The target is an endonuclease domain-containing protein from Pseudomonadota.

Target sequence: MKGQANPALRRHKPQRALRRRSTDAERLLWRHLRGRQLGGMRFRRQHPFLDYVLDFVCLEARLVVELDGGQHLDSTEDAARDARLRAAGFDVLRFWNHEVLGETEAVLTRLHLALAERSDR

Starting binder: QKVYKIAELRAQIKELRAMIATFRRQMKKQKAEGSKDAKKQYREIAEDIKALQRMVRKAKRKIKALQ

All structures and binding effects here are computed by a model, not measured.

## Leu16Met/Asp48His/Met55Lys

The starting binder, our first parent, has no reliable pose from which to read contacts. What does Leu16Met/Asp48His/Met55Lys, spanning both its helices, do?

Result: The mutant ranks lower. It also lacks a dependable pose, leaving the drop unexplained.

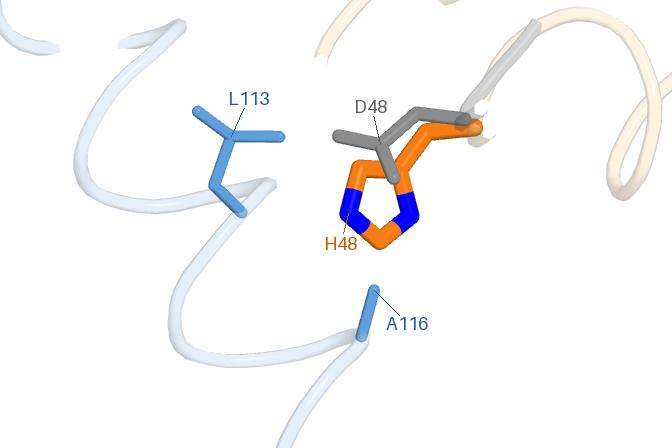
Asp48His near target Leu113 and Ala116, parent overlaid on the mutant's pose, with the old side chain gray, the new orange and target residues blue. These views use one predicted model apiece and draw its polar contacts as dashes; the text goes by what most predictions agree on, which may be fewer bonds.

## Leu16Lys

What if Leu16Lys alone puts a positive charge on the first helix?

Result: The swap is predicted to be damaging, with no trustworthy contacts to say why.

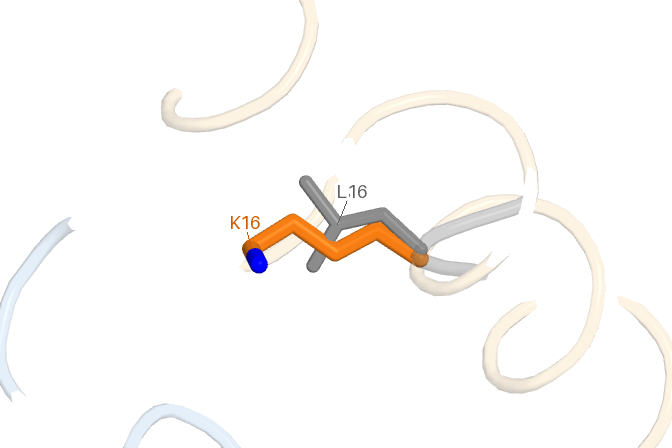
Leu16Lys, parent overlaid on the mutant's pose, with no target residue close enough to draw.

## Leu16Ile/Glu44Trp/Asp48Leu

How does Leu16Ile/Glu44Trp/Asp48Leu fare, making two acidic positions on the second helix hydrophobic?

Result: Predicted binding weakens, and the binder's placement remains uncertain.

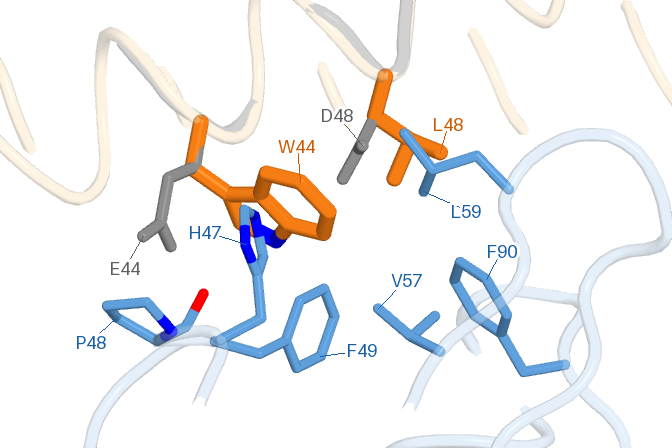
Glu44Trp and Asp48Leu near target His47, Phe49 and Leu59, parent overlaid on the mutant's pose.

## Ala51Tyr

Does it matter if Ala51Tyr replaces a methyl group with an aromatic side chain?

Result: The swap is predicted to be tolerated. Tyr51 lies against the target's Glu60 and hydrogen-bonds to it, but brings no clear gain and is not kept.

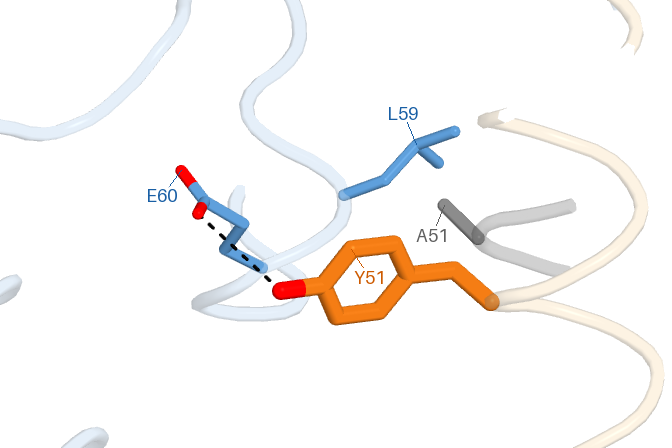
Ala51Tyr beside target Leu59 and Glu60.

## Glu15Gln

What happens when Glu15Gln removes a charge from the first helix while preserving size?

Result: This mutant ranks lower, without a settled pose to interpret.

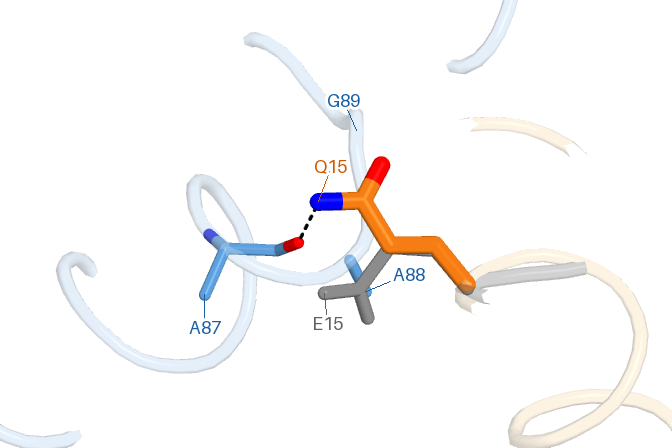
Glu15Gln near target Ala87, Ala88 and Gly89, parent overlaid on the mutant's pose.

## Asp48Ser

And Asp48Ser, which trades an acid for a small hydroxyl side chain?

Result: The ranking hardly moves and the pose stays unresolved. The starting binder remains the parent.

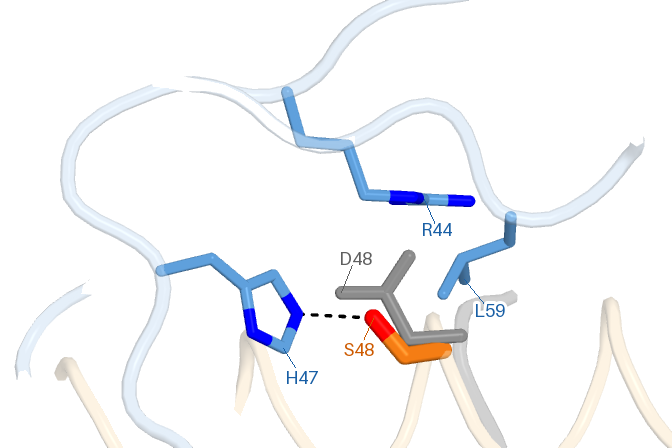
Asp48Ser with target Arg44, His47 and Leu59.

## Met55His

What does Met55His do, replacing a flexible hydrophobic chain on the second helix with a polar ring?

Result: The mutant ranks far higher and becomes the parent. Now there is a credible pose, in which His55 hydrogen-bonds to the backbone of the target's Leu59 and Glu60. It also rests against target Arg62 and hydrogen-bonds to it. Histidine can both donate and accept hydrogen bonds, which probably lets it anchor this loop as methionine could not.

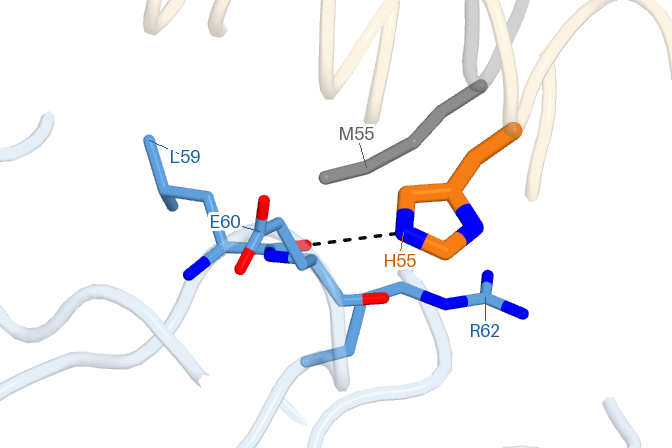
Met55His with target Leu59, Glu60 and Arg62.

## Ile45Tyr

The binder's Ile45 makes no consistent contact with the target. What comes of Ile45Tyr?

Result: The swap is predicted to be advantageous and joins His55 in the parent. Tyr45 meets the target's His47 and Pro48, likely because its longer side chain can reach their rings. Elsewhere, binder Phe23 gains contact with target Pro48, while binder Met19 leaves target Ala88.

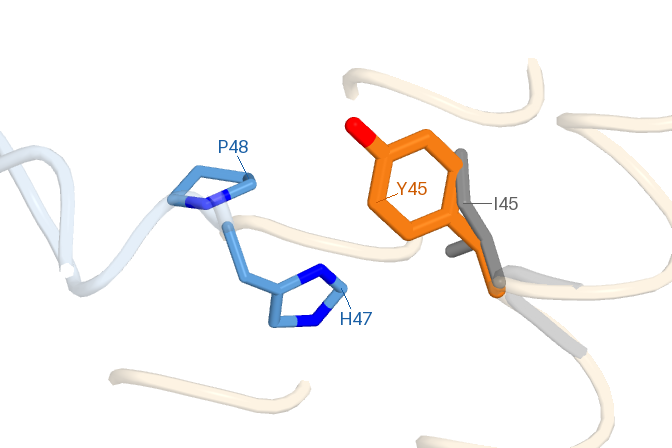
Ile45Tyr beside target His47 and Pro48.

## Gln12Val/Ala18Ile/Glu44Gln

Binder Gln12 hydrogen-bonds to target Arg62 and lies against Ala88 and Gly89. Binder Ala18 grazes target Leu50, and Glu44 makes a backbone hydrogen bond with target Arg44. How does Gln12Val/Ala18Ile/Glu44Gln compare?

Result: It is predicted to bind much more weakly. Val12 retains only target Ala88, while Ile18 stays peripheral and Gln44 preserves the old contacts. Losing the Arg62 bond and Gly89 contact may contribute, but no swap is isolated.

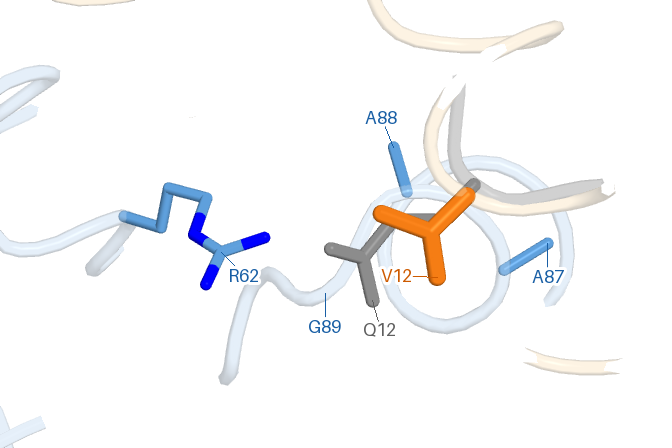
Gln12Val with target Arg62, Ala87, Ala88 and Gly89.

## Glu47Lys

The binder's Glu47 forms salt bridges with target Arg42 and Arg44. What if Glu47Lys reverses its charge?

Result: The reversal is predicted to be tolerated, though it is not adopted. Lys47 sits against the like-charged Arg42, but binder Glu44 and Asp48 now pair with that arginine. These neighboring acids seem to compensate.

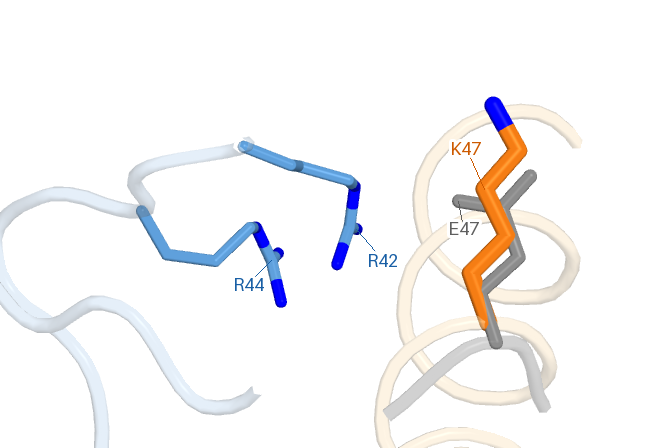
Glu47Lys beside target Arg42 and Arg44.

## Asp48Trp

Binder Asp48 makes a salt bridge to the target's Arg44, hydrogen-bonds to its His47 and touches its Leu59. How does the bulky Asp48Trp fare?

Result: It ranks far lower, and the pose shifts. Trp48 hydrogen-bonds to target His47 and the Pro48 backbone and contacts Phe49, Leu54, Leu59 and Phe90. All that hydrophobic contact apparently cannot repay the lost salt bridge and the displacement of the binder.

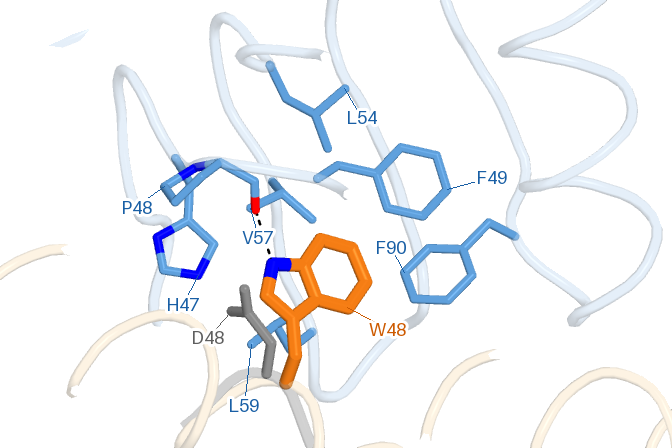
Asp48Trp among target His47, Phe49, Leu59 and Phe90, parent overlaid on the mutant's pose.

## Glu44Ser/Glu47Arg/Asp48Arg

The binder's Glu44, Glu47 and Asp48 all engage target Arg44. What follows from Glu44Ser/Glu47Arg/Asp48Arg?

Result: The combination is predicted to be severely damaging, and the binder can no longer be placed reliably. Turning its acidic patch positive probably repels the target's Arg42 and Arg44, with none of these acids left to compensate.

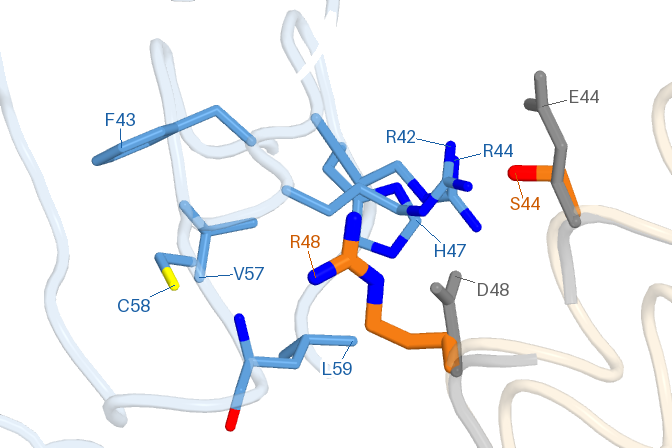
Asp48Arg and Glu44Ser near target Arg42, Arg44, His47 and Leu59, mutant overlaid on the parent's pose.

## Leu16Glu

Binder Leu16 only brushes the target's Arg62, Ala88 and Phe90. What does an acid do here, in Leu16Glu?

Result: Predicted binding is much weaker, despite a new salt bridge from Glu16 to target Arg62. Binder Leu52 also loses touch with target Leu59. Stripping water from a charge in this partly hydrophobic spot may cost more than the bridge returns.

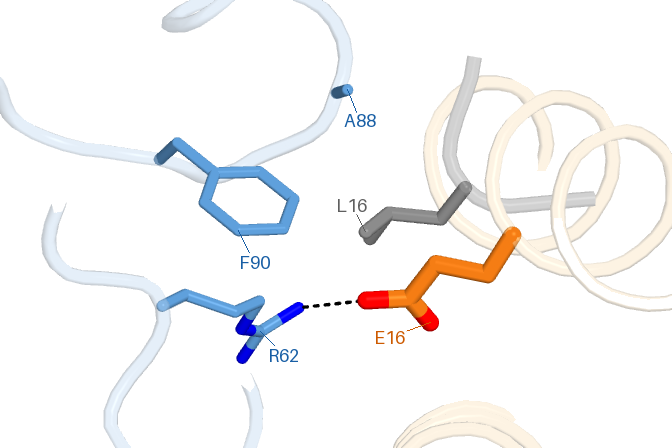
Leu16Glu with target Arg62, Ala88 and Phe90.

## Gln12Tyr/Leu16Trp/Ala18Trp

On the first helix, Gln12 hydrogen-bonds to target Arg62, while Leu16 and Ala18 make only glancing contacts. What if Gln12Tyr/Leu16Trp/Ala18Trp makes all three aromatic?

Result: The mutant ranks about level with the parent, which stays. Tyr12 covers target Ala87 through Gly89, Trp16 leans on target Arg62 and hydrogen-bonds to the Ala88 backbone, and Trp18 reaches target Leu50. These gains may simply offset losses, including Gln12's hydrogen bond.

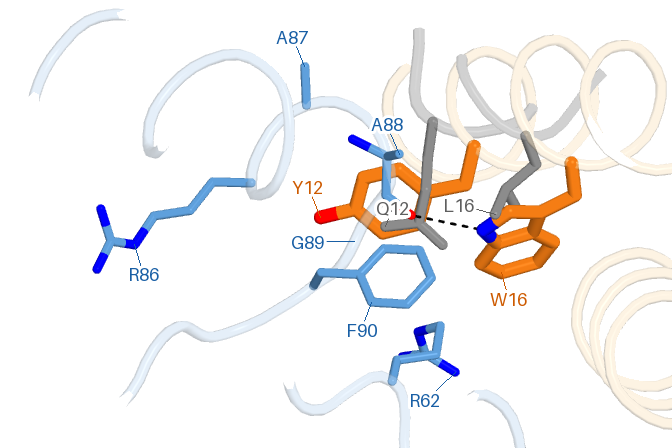
Gln12Tyr and Leu16Trp with target Arg62 and Arg86 through Phe90.

## Leu16Val/Glu44Asn/Glu47Ser

Binder Leu16 skims target Ala88, Glu44 contacts target Arg44, and Glu47 pairs with target Arg42 and Arg44. Where does Leu16Val/Glu44Asn/Glu47Ser land?

Result: It ranks lower. Val16 sits against Ala88 and Asn44 maintains the Arg44 contacts, but Ser47 scarcely reaches either arginine. Removing two acids together plausibly weakens the attraction, although the valine could share the blame.

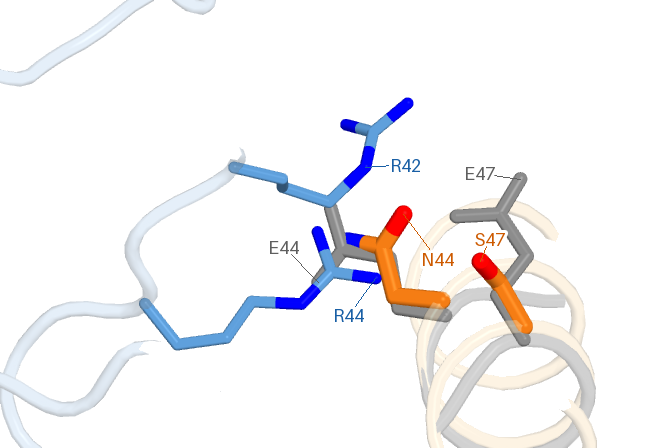
Glu44Asn and Glu47Ser beside target Arg42 and Arg44.

## Asp48Gly

What happens when Asp48Gly removes the side chain that contacts target Arg44, His47 and Leu59?

Result: The mutant is predicted to bind far more weakly. The salt bridge and hydrogen bond vanish, and binder Ala51 and Leu52 lose contact with target Leu59. Aspartate's polar contacts appear central to this pose, and glycine may also loosen the helix.

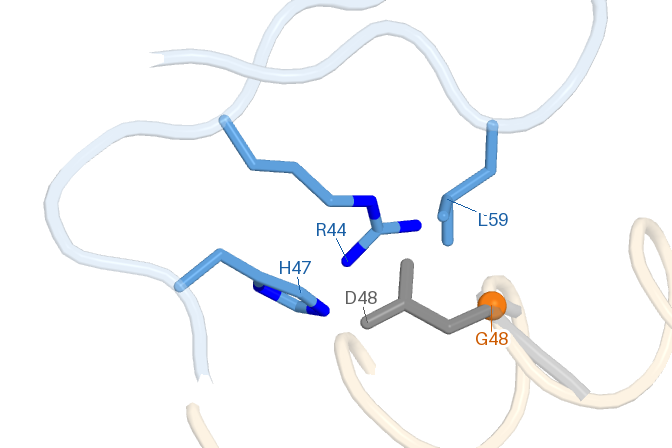
Asp48Gly with target Arg44, His47 and Leu59.

## Ala51Gly

The methyl group of binder Ala51 rests on target Leu59. Does deleting it with Ala51Gly make a difference?

Result: The swap is predicted to be highly damaging. Gly51 has no lasting target contact, and neighboring Leu52 also loses Leu59. Lost hydrophobic contact and glycine's poor helix-forming tendency are both plausible causes.

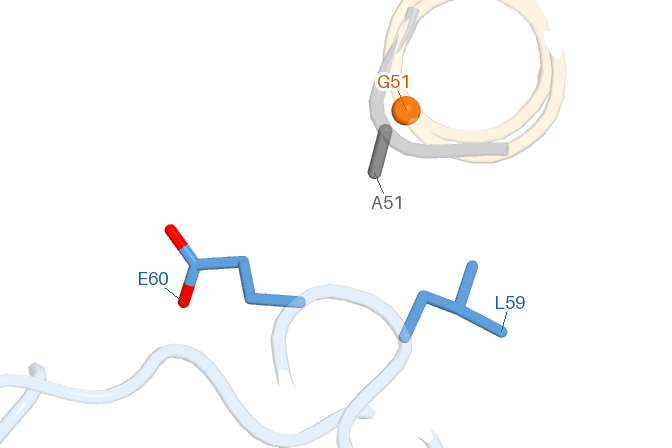
Ala51Gly beside target Leu59 and Glu60.

## Glu15Tyr

Binder Glu15 forms a salt bridge with the target's Arg84 and lies along its Ala87 and Ala88. How about Glu15Tyr?

Result: Predicted binding is essentially unchanged, so the parent stands. Tyr15 gives up Arg84, keeps both alanines and adds target Leu50. Hydrophobic contact may substitute for the charge pair, though salt bridges on the second helix rearrange too.

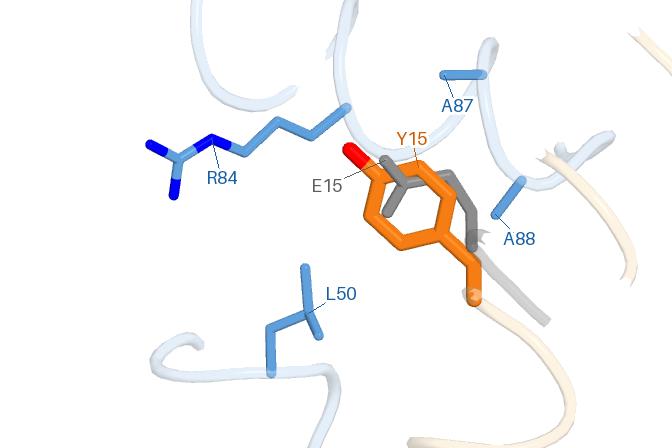
Glu15Tyr with target Leu50, Arg84, Ala87 and Ala88.

## Lys5Thr/Phe23Leu/Ala51Val

Lys5, in a binder loop, has no stable target contact. Phe23 touches target His47, Pro48 and Leu59, and binder Ala51 also touches Leu59. What does Lys5Thr/Phe23Leu/Ala51Val do?

Result: The mutant is predicted to bind more tightly, and all three swaps are kept. Val51 spans target Leu59 and Glu60, Leu23 retains His47 and Pro48, and Thr5 remains uninvolved. Binder Gln26 reaches target Pro48, and Glu44 gains a salt bridge to target Arg44, while some contacts disappear, including Tyr45's with target His47. The helices may sit more snugly, but no single swap can take the credit.

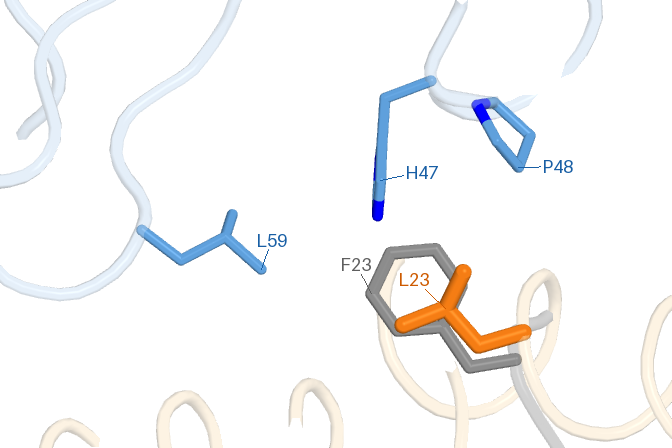
Phe23Leu with target His47, Pro48 and Leu59.

## What the predictions favor

The best design carries Lys5Thr/Phe23Leu/Ile45Tyr/Ala51Val/Met55His. It ranks far higher than the start and has a confidently modelled interface.

Final binder: QKVYTIAELRAQIKELRAMIATLRRQMKKQKAEGSKDAKKQYREYAEDIKVLQRHVRKAKRKIKALQ

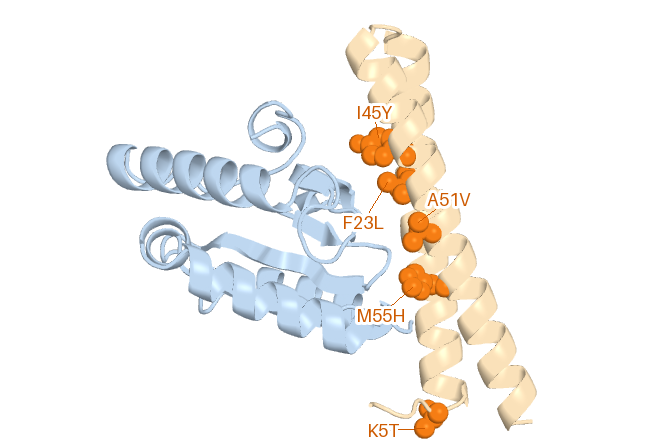
The final complex, target pale blue and binder pale orange, with side chains that differ from the start as orange spheres.

On the binder's second helix, the predictions favor histidine at 55 to hydrogen-bond with the target's Leu59 and Glu60 backbone, a compact hydrophobic residue at 51 against the same loop, and tyrosine at 45 against target Pro48. They also favor an acidic patch facing target Arg44, with Asp48 apparently its key member and Glu44 and Glu47 in support.

On the first helix, Gln12 hydrogen-bonds to target Arg62 and Glu15 pairs with target Arg84. Hydrophobic Met19 covers target Phe49 and Phe90, and Leu23 covers target His47 and Pro48. Aromatics at 15, or at 12, 16 and 18 together, are predicted to be tolerated without benefit.

The predictions argue against charge at binder position 16, glycine at 48 or 51, tryptophan at 48, and removing several of the patch's acids at once.